Shaping a minibinder for a Spathaspora GSKIP domain

Our target was a GSKIP domain-containing protein from Spathaspora, possibly just one domain of it. The site lay mainly along its C-terminal helix, where leucines and a valine sit among charged and polar side chains.

The target sequence was: MDIDTQVYELTTIHKEYESFFPQCQLKLGNVSVAARSYSDNGELLPASKDNYIYIQTQEGIDLKVSVELRGWYQLGAPKKSYETFEGFMQAVSPSFQVKFGDELSNKLLQVLQQS

The starting binder, a three-helix design of 70 residues, was: SRRERRELIRLLIRWLRKVLLRGDEYTMKKVIKRVDKYRGGDPDKKYSKKELERKIEELIEILEYIEENL

None of these binders was made or assayed, so every structure and binding effect I describe is a prediction. Each trial was compared with the working design, the best one up to that point.

Trial 1 was L12W+R22T+I66L, and predicted affinity fell sharply. On the binder's first helix, Leu12 had nestled among the target's Leu104, Lys107, Leu108 and Val111, and Arg22 had hydrogen-bonded to target Gln90. Ile66, on the third helix, had met target Ser115. The variant had no reliable placement, leaving the cause unresolved.

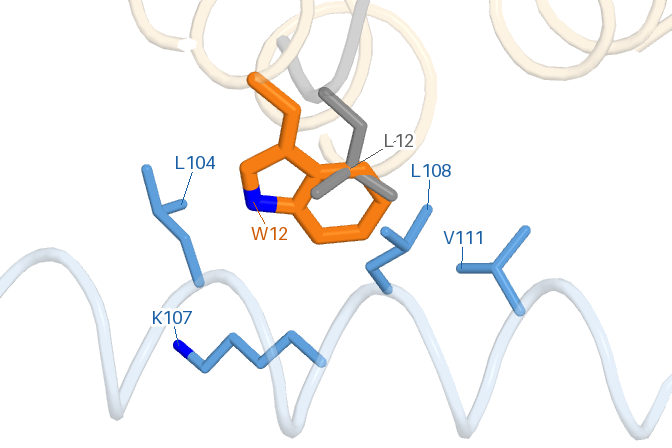
L12W beside target Leu104, Lys107, Leu108 and Val111, with the old side chain gray, the new one orange and target residues blue. In every panel, a dashed line is a polar contact in that particular model; the text follows the consensus of the predictions, so the two can differ.

In trial 2, L8Q+I9W made a much poorer predicted binder. Both original first-helix side chains had covered target Val111, with Leu8 also reaching target Lys107. No dependable complex emerged. Added polarity or added bulk could have spoiled this greasy contact.

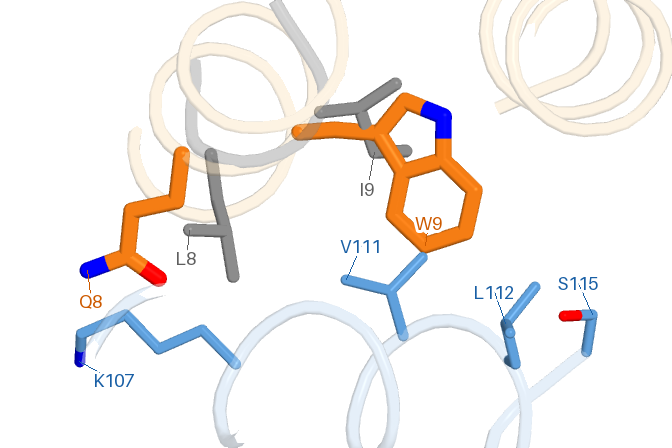
L8Q+I9W, overlaid on the earlier pose, with target Lys107, Val111, Leu112 and Ser115.

After Y38F, in trial 3, computed affinity stood about level with the working design's. The second helix's Tyr38 had rested against target Leu109 and Gln113. Without the hydroxyl, the binder was modelled in a different pose, its ring meeting target Phe100, Glu103, Leu104 and Lys107. We kept the starting design.

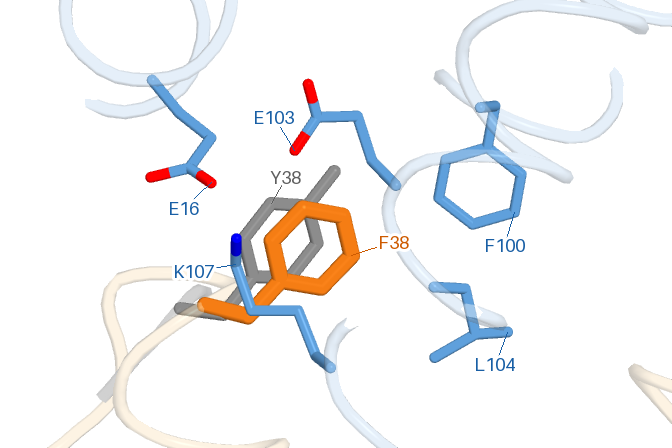
Y38F with target Phe100, Glu103, Leu104 and Lys107, the old binder overlaid on the new pose.

Trial 4, R5W+R22E+I66V, bound less favorably in the model. The binder's Arg5 had hydrogen-bonded to target Gln114 and the backbone of Val111, whereas tryptophan only leaned on those residues and Gln110. Binder Glu22 lost the bond to target Gln90, and binder Val66 merely grazed the target. The missing hydrogen bonds may explain the decline.

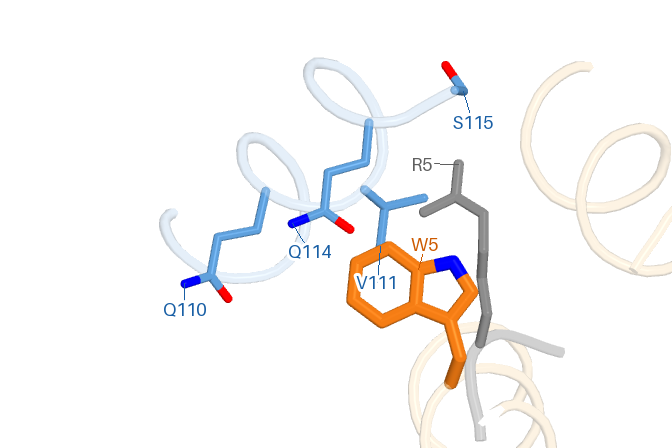
R5W with target Gln110, Val111, Gln114 and Ser115.

In trial 5, L8Y+I62S was predicted to be highly detrimental, and the complex became uncertain. A broad ring replaced the leucine lying over target Lys107 and Val111. The third helix's Ile62 had only brushed target Leu112, but serine there might have weakened the binder's own helix packing.

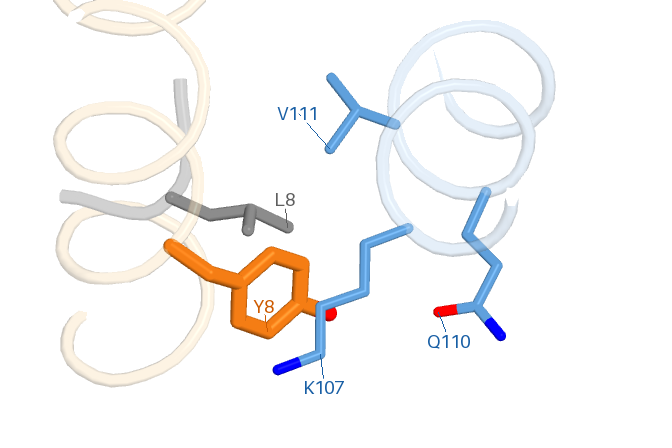
L8Y with target Lys107, Gln110 and Val111.

With W15I+V31Y+I66S, trial 6, predicted recognition of the target was far poorer. The binder's Trp15 had covered target Gly101 and Leu104, its Val31 had skimmed Ser105 and Leu108, and its Ile66 had met Ser115. With three changes and no trustworthy structure, I can't single one out.

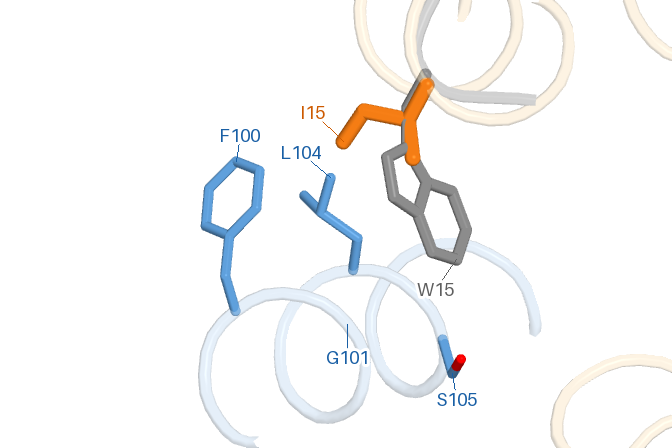
W15I, overlaid on the earlier pose, with target Phe100, Gly101, Leu104 and Ser105.

Trial 7 was L11K+L63R, and computed affinity dropped steeply, with no settled binding mode. The binder's Leu11 had been at the fringe of target Leu104, and its Leu63 had pressed against target Leu108. Burying charges beside leucines is costly, which may be the reason.

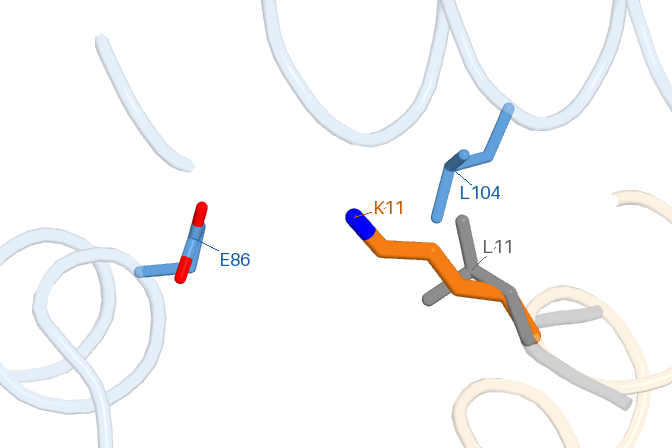
L11K, overlaid on the earlier pose, with target Glu86 and Leu104.

In trial 8, W15F+R34H gave a far weaker predicted binder, whose position was uncertain. The ring over target Gly101 and Leu104 shrank. On the second helix, Arg34 had hydrogen-bonded to target Asn106 and the backbone of Asp102 while lying along Ser105 and Leu109. Histidine may have lacked that reach.

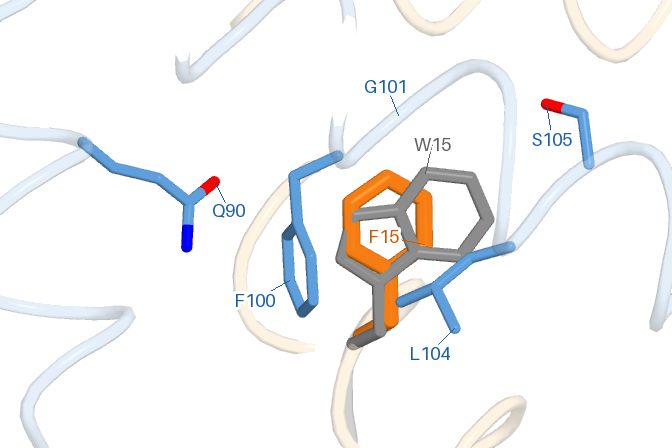
W15F, overlaid on the earlier pose, with target Phe100, Gly101, Leu104 and Ser105.

Trial 9 was L12W alone, and predicted affinity stood far below the working design's. Again no credible complex formed, so this substitution could by itself account for trial 1. I infer that an indole fitted poorly where leucine had sat among target Leu104, Lys107, Leu108 and Val111.

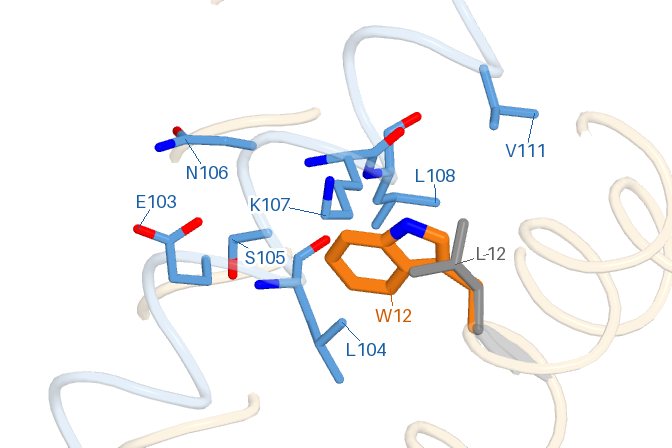
L12W, overlaid on the earlier pose, with target Leu104, Lys107, Leu108 and Val111.

Trial 10, K18I+D24A+R34K, bound far more favorably in the model. The first helix's Lys18 had made no lasting contact, but isoleucine lay against target Glu86. In the binder's loop, Ala24 gave up aspartate's faint touch on target Gln97. Binder Lys34 kept the contact with target Ser105 and the bond to Asn106.

The pose also shifted. Binder Arg14 formed a salt bridge with target Glu16, binder Trp15 traded target Gly101 for Phe100, and binder Leu12 left target Leu104. The gain may reflect this broader reseating, and no single substitution can claim it. All three entered the working design.

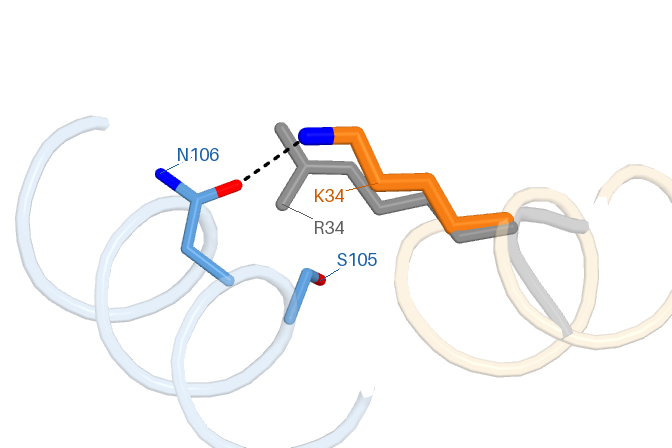
R34K with target Ser105 and Asn106, the old binder overlaid on the new pose.

In trial 11, L12Y+L63Y was detrimental to predicted binding. Binder Tyr12 kept target Lys107 and Val111 but lost Leu108. Binder Tyr63 added a hydrogen bond to that leucine's backbone and contact with target Leu112. Yet the binder's Leu8 and Leu11 came away from their partners, suggesting that the rings disturbed the first helix's seating.

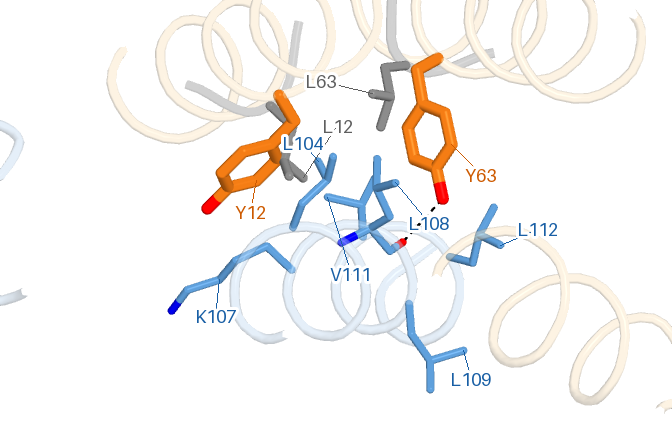
L12Y+L63Y with target Lys107, Leu108, Val111 and Leu112.

With R5M+L16K, trial 12, computed recognition was much poorer, and no placement was convincing. Methionine could not reproduce binder Arg5's hydrogen bonds to target Val111 and Gln114, and lysine put a charge where binder Leu16 had touched target Leu104. Either might have been responsible.

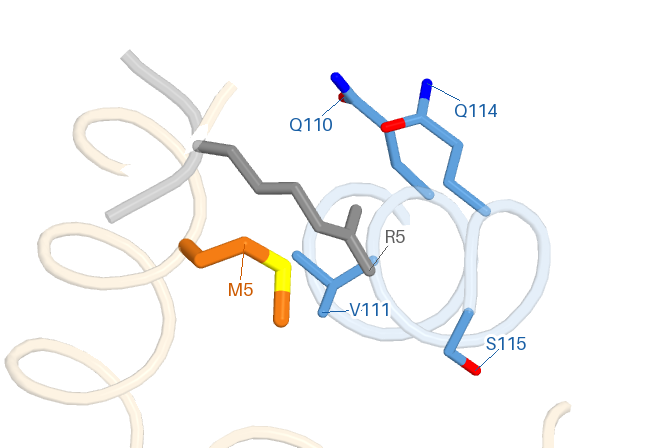
R5M, overlaid on the earlier pose, with target Gln110, Val111, Gln114 and Ser115.

Trial 13 was K30V+Y38F, and predicted affinity increased. The second helix's Lys30 had formed a salt bridge with target Asp102 and a hydrogen bond to the backbone of Val98, while valine only skimmed Gly101, Asp102 and Ser105. Binder Phe38 retained tyrosine's contacts with target Leu109, Leu112 and Gln113. These contacts don't explain the gain, and Y38F alone had been neutral on an earlier design. Both substitutions were carried forward.

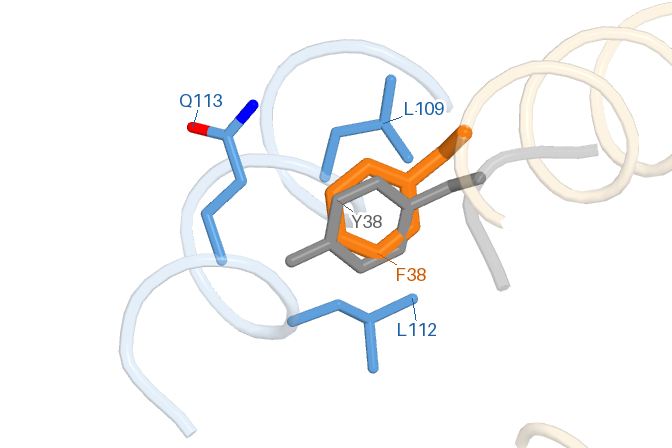
Y38F with target Leu109, Leu112 and Gln113.

In trial 14, L11P+R14K+L59M made a poorer predicted binder. Binder Pro11 lost leucine's contact with target Lys107, and proline tends to disrupt helices. Binder Lys14 kept arginine's salt bridge to target Glu86 but not to Glu16. On the third helix, Met59 met target Leu108 as leucine had, so I suspect the first-helix changes.

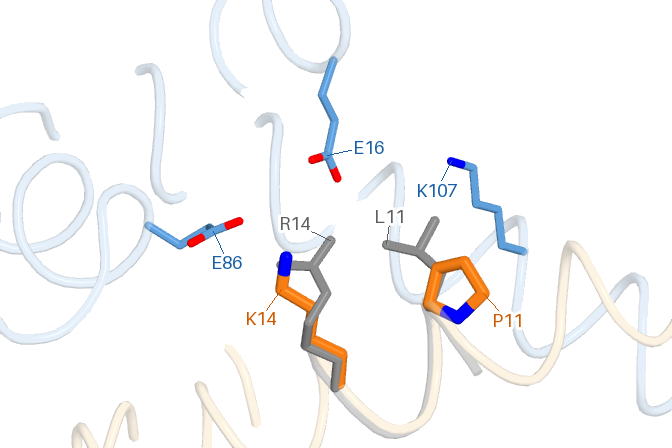
R14K and L11P with target Glu16, Glu86 and Lys107.

After K34L+L59K+L63F, in trial 15, computed affinity stood below the working design's. Binder Leu34 touched target Ser105, Leu108 and Leu109, but surrendered lysine's salt bridge to Asp102 and hydrogen bond to Asn106. Binder Lys59 let go of target Leu108, while binder Phe63 kept it and added Val111. The extra hydrophobic contact apparently did not repay those losses.

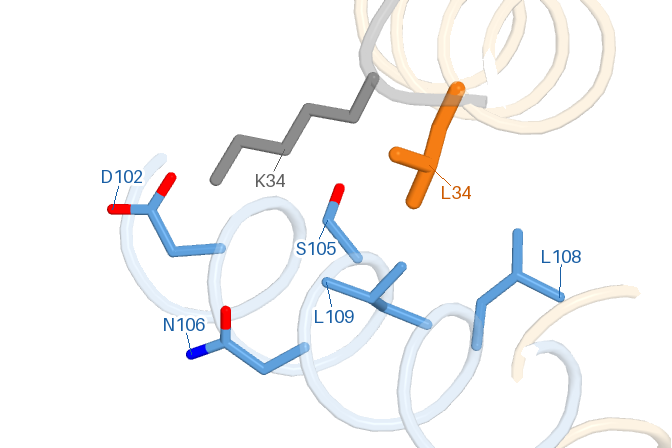
K34L with target Asp102, Ser105, Asn106, Leu108 and Leu109.

Trial 16, W15R alone, bound more favorably in the model. The binder's tryptophan had hydrogen-bonded to target Tyr17 and lain against Phe100, Glu103, Leu104 and Lys107. Arginine kept that bond and the contacts with Phe100 and Leu104, and added a salt bridge to target Glu16. Binder Val19 also reached target Phe100, and binder Ala24 reached Gln90 and Gln97.

The gain came despite binder Arg14 losing its salt bridges and the new charge sitting near target Lys107. Arginine probably suited this border between greasy and acidic surface, having a long hydrocarbon stem and a charged tip. This became the working design.

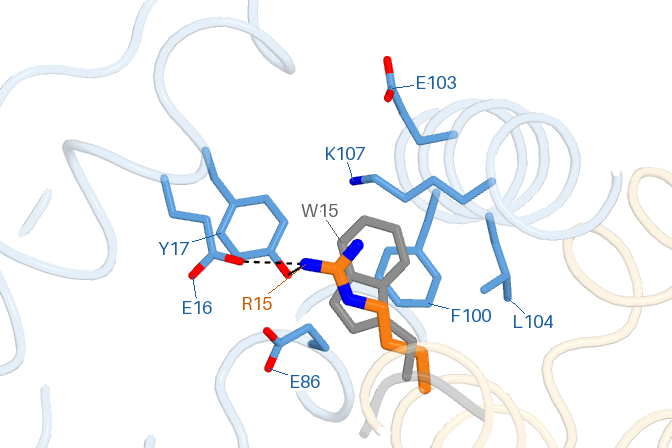
W15R with target Glu16, Tyr17, Phe100, Leu104 and Lys107.

In trial 17, I18S+V19H+T27H was predicted to be severely detrimental, leaving no dependable complex. The binder's Ile18 had covered target Thr84 and Glu86, and its Val19 had met Phe100. The second helix's Thr27 had hydrogen-bonded to target Gln90 and the backbone of Gln97. Serine may have been too small, or the histidines too bulky.

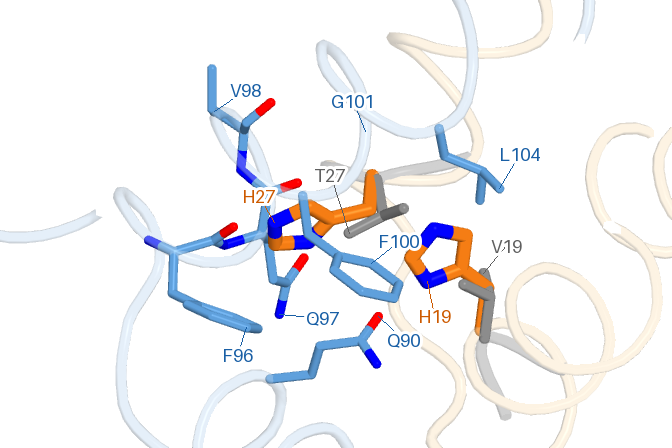
T27H and V19H, overlaid on the earlier pose, with target Gln90, Gln97 and Phe100.

With R5F+L16N+I18V, trial 18, predicted recognition was far poorer. Binder Phe5 touched target Val111 and Gln114 without arginine's hydrogen bonds. Binder Asn16 put a polar amide against target Leu104, and binder Val18 kept target Thr84 but lost Glu86. Each plausibly cost something.

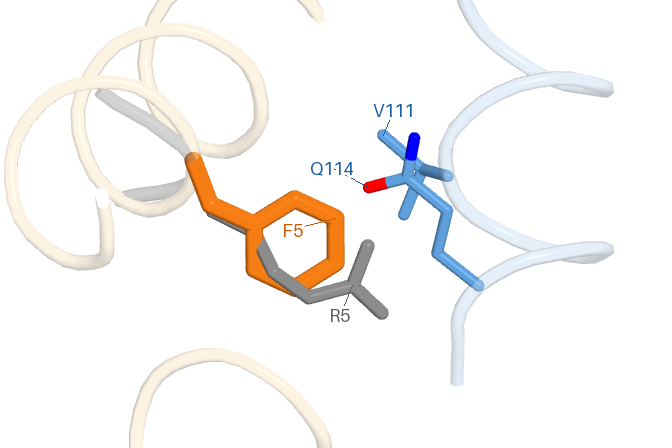
R5F with target Val111 and Gln114, the old binder overlaid on the new pose.

Trial 19 was L12V+I18A+F38L, and computed affinity decreased. Each smaller side chain lost a partner: binder Val12 no longer reached target Val111, Ala18 missed target Glu86, and Leu38 missed target Leu112. New contacts appeared elsewhere, but thinner packing probably outweighed them.

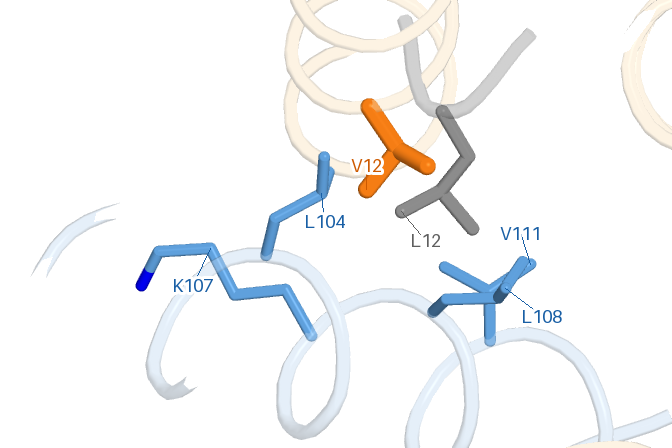
L12V with target Leu104, Lys107, Leu108 and Val111.

The best design overall came from trial 16 and carried W15R+K18I+D24A+K30V+R34K+Y38F. It was predicted to bind far better than the start, with a confidently modelled interface.

Its sequence was: SRRERRELIRLLIRRLRIVLLRGAEYTMKVVIKKVDKFRGGDPDKKYSKKELERKIEELIEILEYIEENL

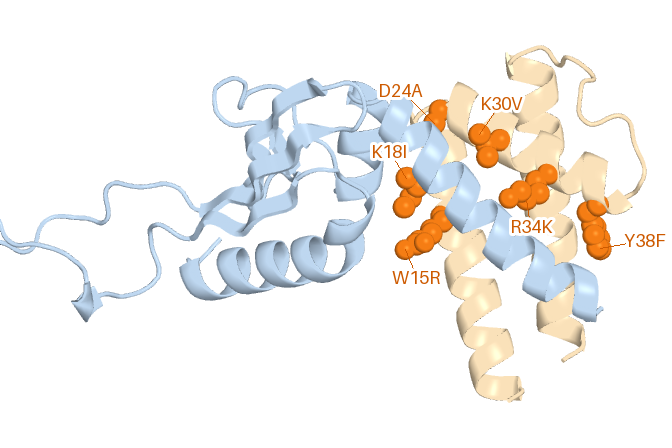
The whole final complex, with the target pale blue, the binder pale orange and side chains that differ from the start as orange spheres.

So what does this target want? The predictions favor medium-sized aliphatic side chains at binder positions 8, 9, 12, 16, 59 and 63, covering the target's Leu104, Leu108 and Val111. Leucine at binder position 12 did better than every larger or smaller replacement tried, though only tryptophan was tried alone.

Around that strip, they favor binder Arg5 bonding to target Val111 and Gln114, Arg15 spanning target Glu16, Tyr17 and Phe100, and Lys34 bonding to target Asn106. The binder's Ile18, Val19, Thr27 and Phe38 extend the interface, with small side chains at 24 and 30. Apart from Arg15, these preferences rest on combined substitutions and modelled contacts.

The predictions argue against crowding the hydrophobic strip with large rings, placing polar or charged groups on its leucines, and trading the binder's hydrogen bonds at positions 5 and 34 for hydrophobic contact alone.